# Reading a minibinder interface on a DUF3168 protein

The target, a DUF3168 domain-containing protein from Amycolatopsis: MLVKTLALHLASLGLVRYPPGAPGDVPPCHVVDMPDKPATAVCVYPRTSFPPDDDLSGYEWPELQVIVRTATDAGHEAGWVLAERIRLALRDTAEVTWAAGTAHVRHVFTCDANESSPLELEPQAGRRRWSVSFQIHLLTEVPAP

The starting 70-residue binder: HLSDKEINERIPEVDLAEVVREVYEELAEVKERDMAIIKALGGEAGRKRMRALGRLFRERIKEKIRERLS

Backbone model:
Amino acid sequence: MLVKTLALHLASLGLVRYPPGAPGDVPPCHVVDMPDKPATAVCVYPRTSFPPDDDLSGYEWPELQVIVRTATDAGHEAGWVLAERIRLALRDTAEVTWAAGTAHVRHVFTCDANESSPLELEPQAGRRRWSVSFQIHLLTEVPAP
Amino acid sequence: HLSDKEINERIPEVDLAEVVREVYEELAEVKERDMAIIKALGGEAGRKRMRALGRLFRERIKEKIRERLS
């Protein structure tokens, strides 16, 4: 699952902790579903389910969204700063390996940010949320055993 | 002239990573320009433009595969 691949990659960069129970002073990262607790968390979502385009097997172009949520008492900048760090770490990527040494390893040919800065979303029960999204171009690989 | 189906059946005969790399090198300036426009548009308009860029890359990749298989 590409969402797990990205979560593992962000953890390897020290930006989040994944699985969410892993130790660290950075926010927990979830995939697909962001739980109500803790108040500060990150989640990776599949943004677009492109209909299967049968015209080129082995070349995929999924879109992923990363949402950063912060506690109500966090400063305005805390969520934006983390979201911006994620955006800068992933944008303009060429031929990199994500999640090396795991069952979710992928060779990412390119990763391009869709936004020039994090977008603020409607808050969730007073908890501010920031969104960054990416178009990812990758070759299908058999995951490493 | 190979169909999309024939291309997909014969992909193991080519080095797909090399093909994709060549296309990205050939379209590097187009991608740079389009990414700037995509970011300026933002939102759904930006995403629509991003999908169009992806289609351009896919068609060029198929063209290059056809050349290698011919």

The site combines a target loop, including D53, D55, L56, S57, Y59 and W61, with strands bearing E95, F109, T110, D112, Q135, H137 and L139. Every structure here is a prediction, and effects on binding are computed from those models rather than measured. Each round makes swaps in the binder and compares the result with the parent, the best design so far.

## Round 1: What follows from L to Y at position 16 and Y to L at position 24?

The calculation strongly disfavors the pair. In the parent's second helix, L16 rests against target G58 and L139, while Y24 hydrogen-bonds to target Y59 and H137. The variant has no reliable placement, so neither swap can be singled out.

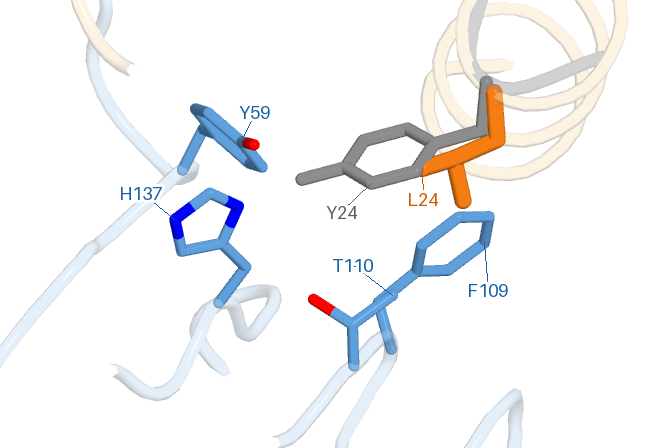
Y to L at position 24, overlaid on the parent's pose near Y59, F109, T110 and H137, with the old side chain gray, the new orange and target residues blue. Each close-up shows one of several predicted models, with close polar atoms joined by dashes; the description keeps to bonds found in a majority of the models.

## Round 2: How do K to E at position 31 and I to V at position 61 fare?

Computed binding drops sharply. The parent's K31 forms a salt bridge with target D112, and its I61 touches target L56 and Y59. Putting an acid opposite an acid plausibly hurts, but the model settles on no trustworthy pose to confirm it.

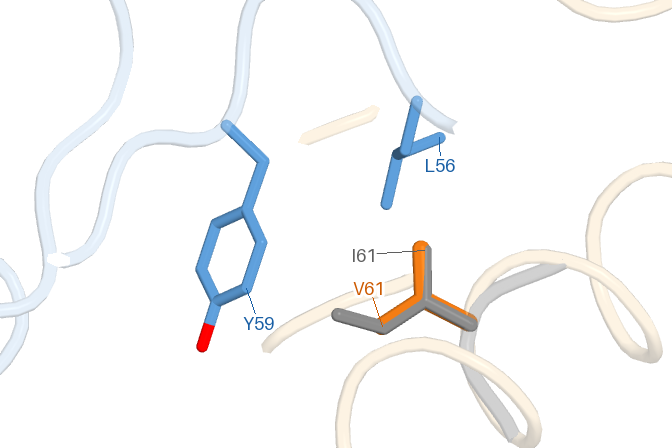
I to V at position 61, overlaid on the parent's pose beside target L56 and Y59.

## Round 3: What do G to K at position 54 and R to K at position 60 do?

The modelled interaction gets stronger, and this variant becomes the parent. Neither third-helix position had a steady contact. Now K54 lies along target W61 and hydrogen-bonds to its backbone and to Q135, while binder K31 and M50 also reach W61. K60 still makes no lasting contact, so K54, with its greasy stem and polar tip, is the likelier contributor.

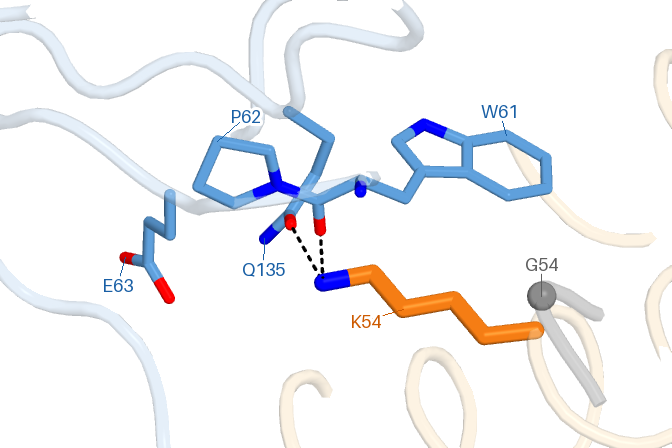
G to K at position 54, with target W61, P62, E63 and Q135.

## Round 4: What happens with N to F at position 8?

Computed binding goes down. From the first helix, N8 hydrogen-bonds to the backbone of target D55 and S57. Phenylalanine only leans against D55, and the ring's inability to make those bonds probably explains the loss.

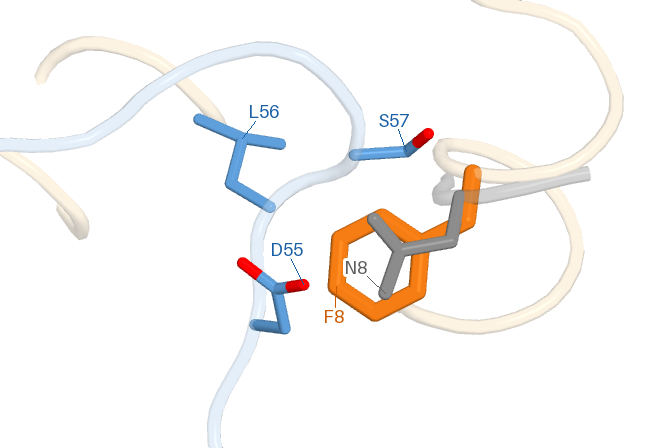
N to F at position 8, beside target D55, L56 and S57.

## Round 5: What comes of L to Y at position 16 and R to N at position 51?

The modelled interaction is about unchanged, so the parent stays. Y16 keeps leucine's contact with target L139 and bonds to the S57 backbone. N51 bonds to the target's F50 backbone, where arginine had no steady partner. Extra hydrogen bonds need not pay, perhaps because they only replace bonds to water.

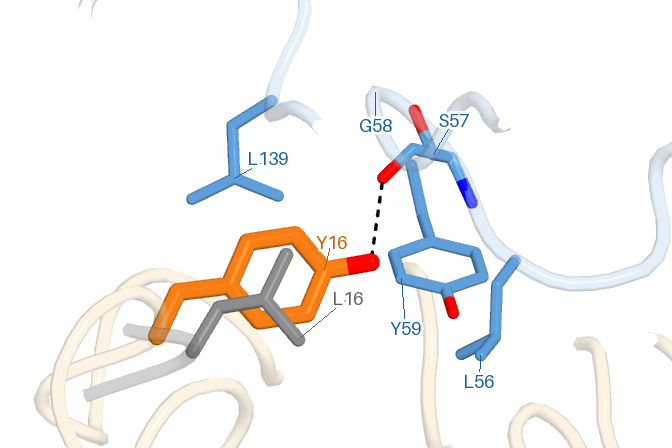
L to Y at position 16, near target S57, Y59 and L139.

## Round 6: How do L to F at position 16 and Y to L at position 24 fare?

The calculation favors this pair, and both swaps carry forward. L16 touched only target L139, whereas F16 also reaches L56 and Y59. L24 gives up tyrosine's hydrogen bonds to target T110 and H137 but sits against F109 and H137. Better nonpolar packing is a reasonable explanation, though the credit cannot be divided. L24 also appeared in round 1, so its effect may depend on the surrounding sequence.

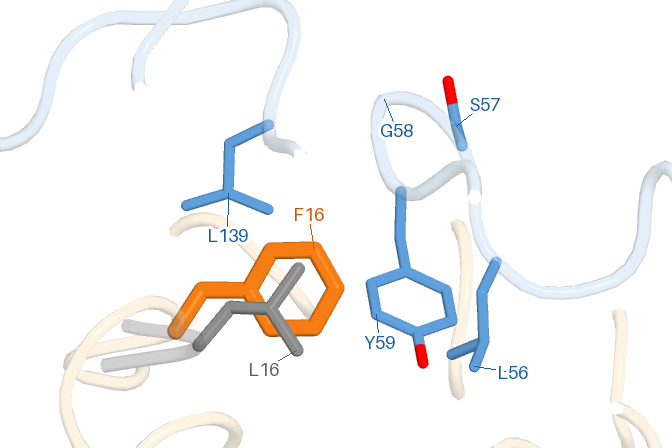
L to F at position 16, among target L56, Y59 and L139.

## Round 7: What follows from I to R at position 7 and E to A at position 59?

The modelled interaction gets much weaker. The parent's I7 only grazes target L56, and its E59 sits near the like-charged target D55. Removing that repulsion might seem helpful, but the variant finds no dependable pose, and the old contacts do not explain why.

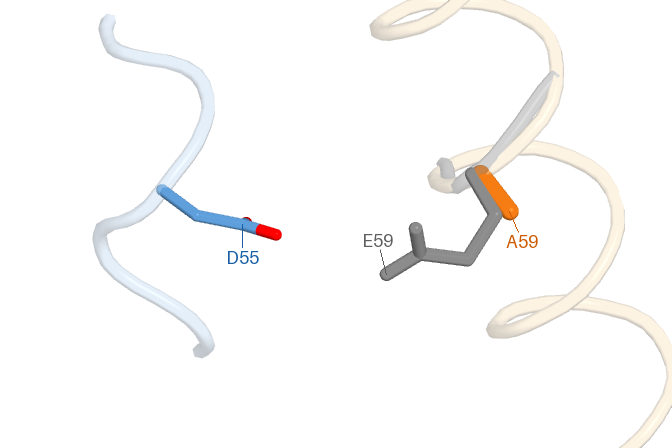
E to A at position 59, overlaid on the parent's pose near target D55.

## Round 8: What does R to W at position 58 do?

Computed binding falls steeply. From the third helix, R58 forms salt bridges with target D53 and D55 and bonds to the Y59 backbone. Tryptophan still touches target L56 and Y59, and reaches P52, but loses those polar links. This acidic loop appears to need charge more than bulk.

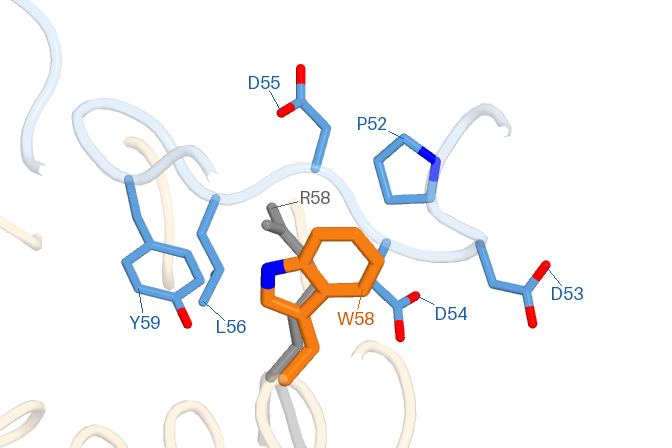
R to W at position 58, with target P52, D53, D55, L56 and Y59.

## Round 9: What happens with K to W at position 39 and K to H at position 62?

This pair is heavily disfavored by the calculation. W39 trades a hydrogen bond to the target's A113 backbone for contact with N114 and E115. H62 stays against target L56 but loses lysine's salt bridge to D55, as expected of a mostly neutral side chain. Either loss could matter.

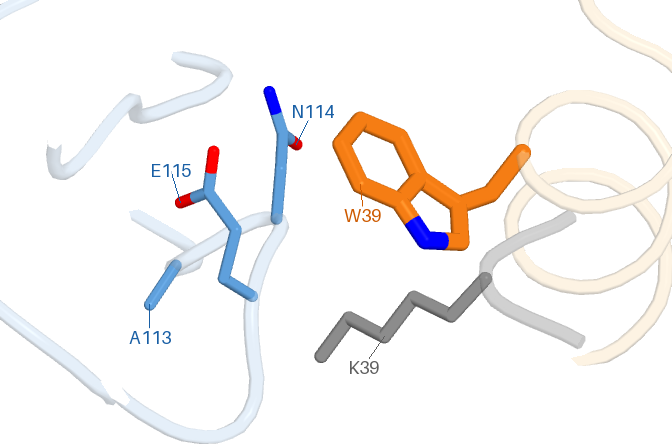
K to W at position 39, beside target A113, N114 and E115.

## Round 10: What comes of K to N at position 54 and F to S at position 57?

The modelled interaction weakens. N54 bonds to target Q135 and H137 but no longer to the W61 backbone. Binder F57 lay against target W61 and H137, whereas the small serine only brushes Y59 and H137. Binder K31 and M50 also lose W61, suggesting that poorer coverage of this ring is costly.

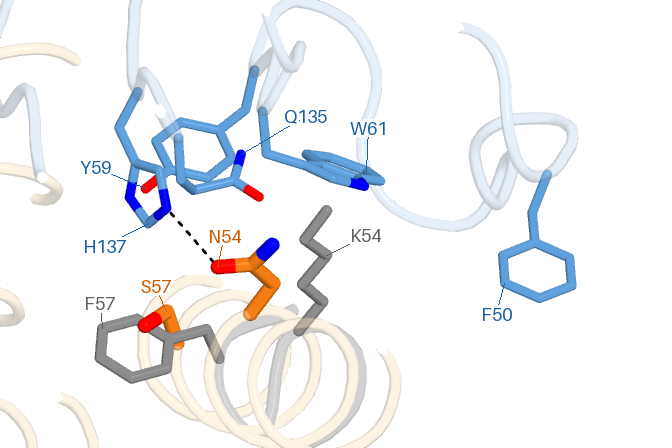
K to N at position 54 and F to S at position 57, near target Y59, W61, Q135 and H137.

## Round 11: How do N to D at position 8 and I to V at position 11 fare?

Computed binding holds roughly level, and neither swap is kept. Like asparagine, D8 hydrogen-bonds to target S57, while the shorter V11 nearly loses isoleucine's contact with target L56. Together with round 4, this suggests that position 8 suits a small polar group.

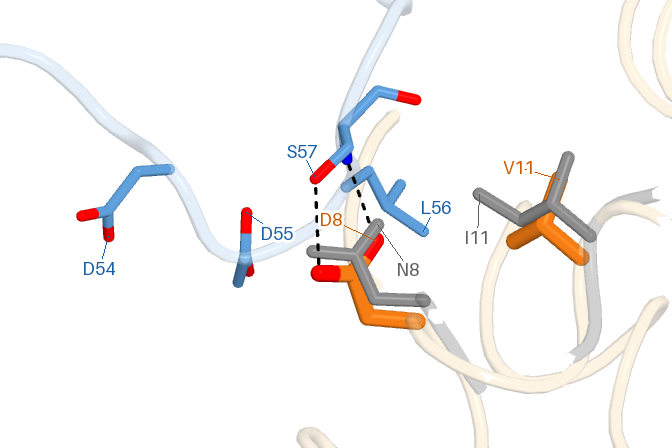
N to D at position 8 and I to V at position 11, along target D54 to S57.

## Round 12: What do R to H at position 21 and K to P at position 54 do?

The calculation comes down hard against them. The parent's R21 pairs with target E95 and lies over F109, while its K54 engages target W61 and Q135. Histidine could lose the salt bridge and proline could distort the helix, but with no credible pose both remain inferences.

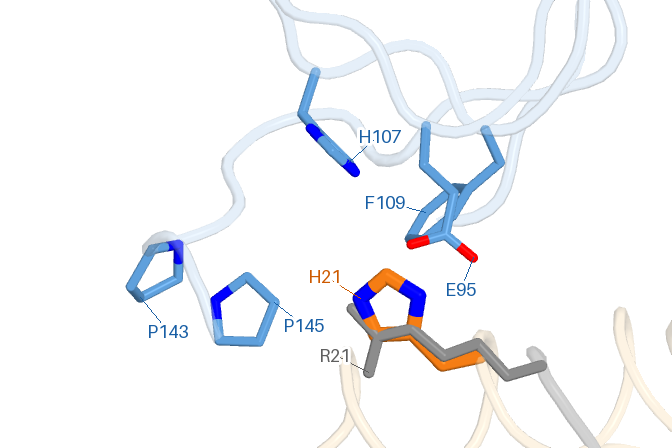
R to H at position 21, with target E95, H107 and F109.

## Round 13: What follows from I to F at position 11 and K to M at position 62?

Computed binding goes far down. F11 touches target G58 in place of L56. M62 keeps its contact with target L56 but has no charge to pair with D55. As in round 9, losing this salt bridge accompanies a large drop, though a second swap again clouds the cause.

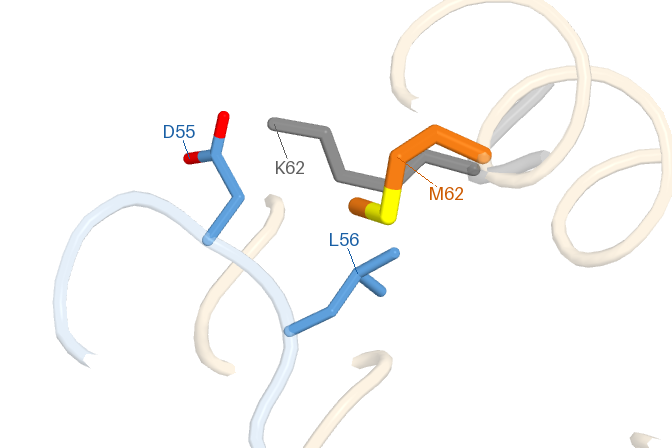
K to M at position 62, beside target D55 and L56.

## Round 14: What happens with I to S at position 61?

The modelled interaction strengthens, giving a new parent. Isoleucine pressed against target L56 and Y59, which serine hardly reaches. Meanwhile, binder I11 gains contact with target S57, and binder V20 with L139. The smaller residue may let its neighbors settle, though the contacts do not establish this.

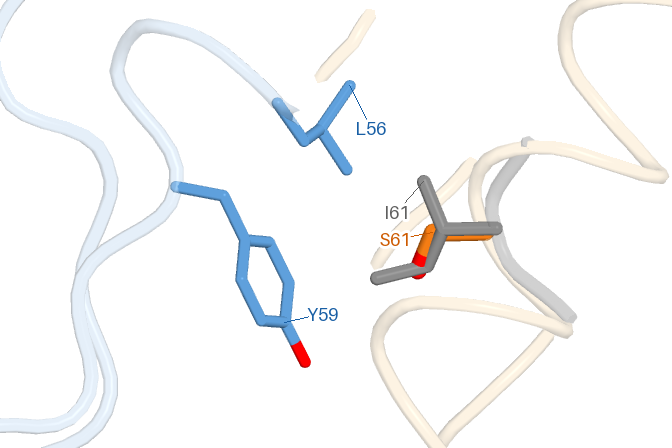
I to S at position 61, beside target L56 and Y59.

## Round 15: What does F to I at position 16 do?

The swap is disfavored by the calculation. F16 spans target L56, Y59 and L139, while isoleucine only skims G58 and L139. Binder V20 also loses L139. The shorter, branched side chain probably leaves this patch underfilled.

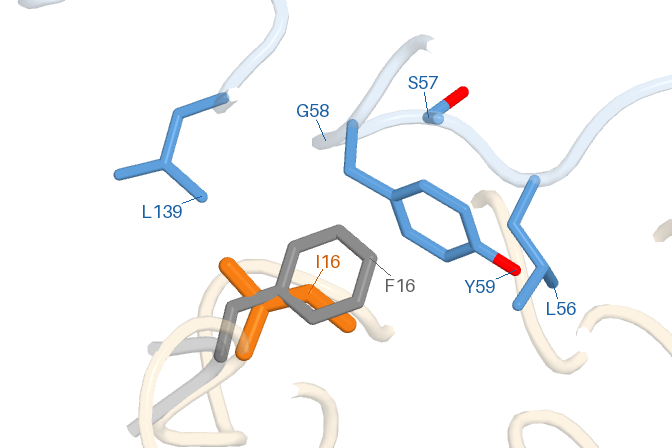
F to I at position 16, near target L56, G58, Y59 and L139.

## Round 16: How do R to Y at position 55 and R to E at position 58 fare?

Computed binding declines sharply. Y55 loses arginine's salt bridge to target D53 and finds no steady partner. E58 replaces salt bridges to target D53 and D55 with a negative charge near D55. Echoing round 8, the loop seems to need positive partners.

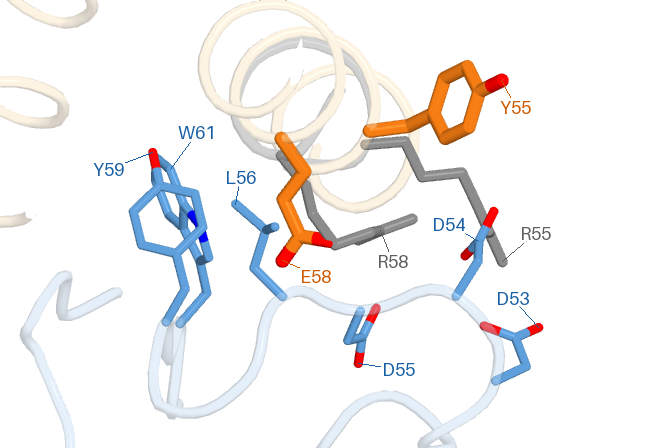
R to Y at position 55 and R to E at position 58, with target D53, D55, L56 and Y59.

## The resulting design

The best design comes from round 14 and carries F16, L24, K54, K60 and S61. Its predicted interface is confident, and the calculation favors it greatly over the start.

Its sequence: HLSDKEINERIPEVDFAEVVREVLEELAEVKERDMAIIKALGGEAGRKRMRALKRLFREKSKEKIRERLS

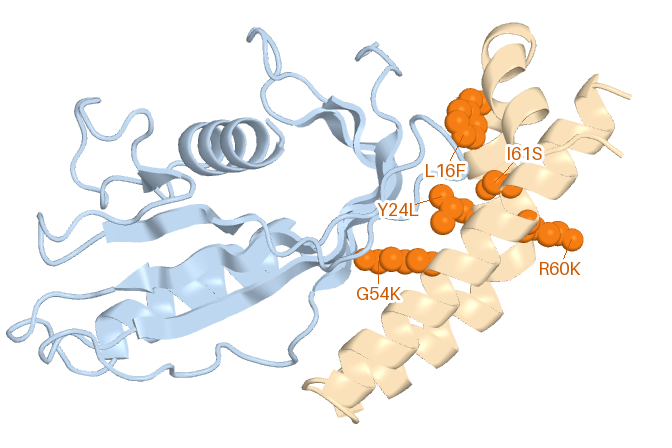
The whole final complex, with the target pale blue, the binder pale orange and side chains that differ from the start as orange spheres.

## What this target wants

The predictions favor positive charge facing the target's acidic loop. Binder R58 has the clearest support, with R55 and K62 beside it. Binder R21 and K31 likewise pair with target E95 and D112, though they were only changed alongside other swaps.

Between these charges, the models favor nonpolar coverage: phenylalanine at binder position 16 for target L56, Y59 and L139, with V20 and L24 against the strands. Binder M50, K54 and F57 surround target W61, with the lysine also supplying hydrogen bonds. Position 8 suits a small polar side chain, and position 61 does better with serine than isoleucine.

The calculations argue against removing or reversing the positive charges, shrinking the ring at position 16, and trading the polar contacts at positions 8 and 58 for aromatic bulk.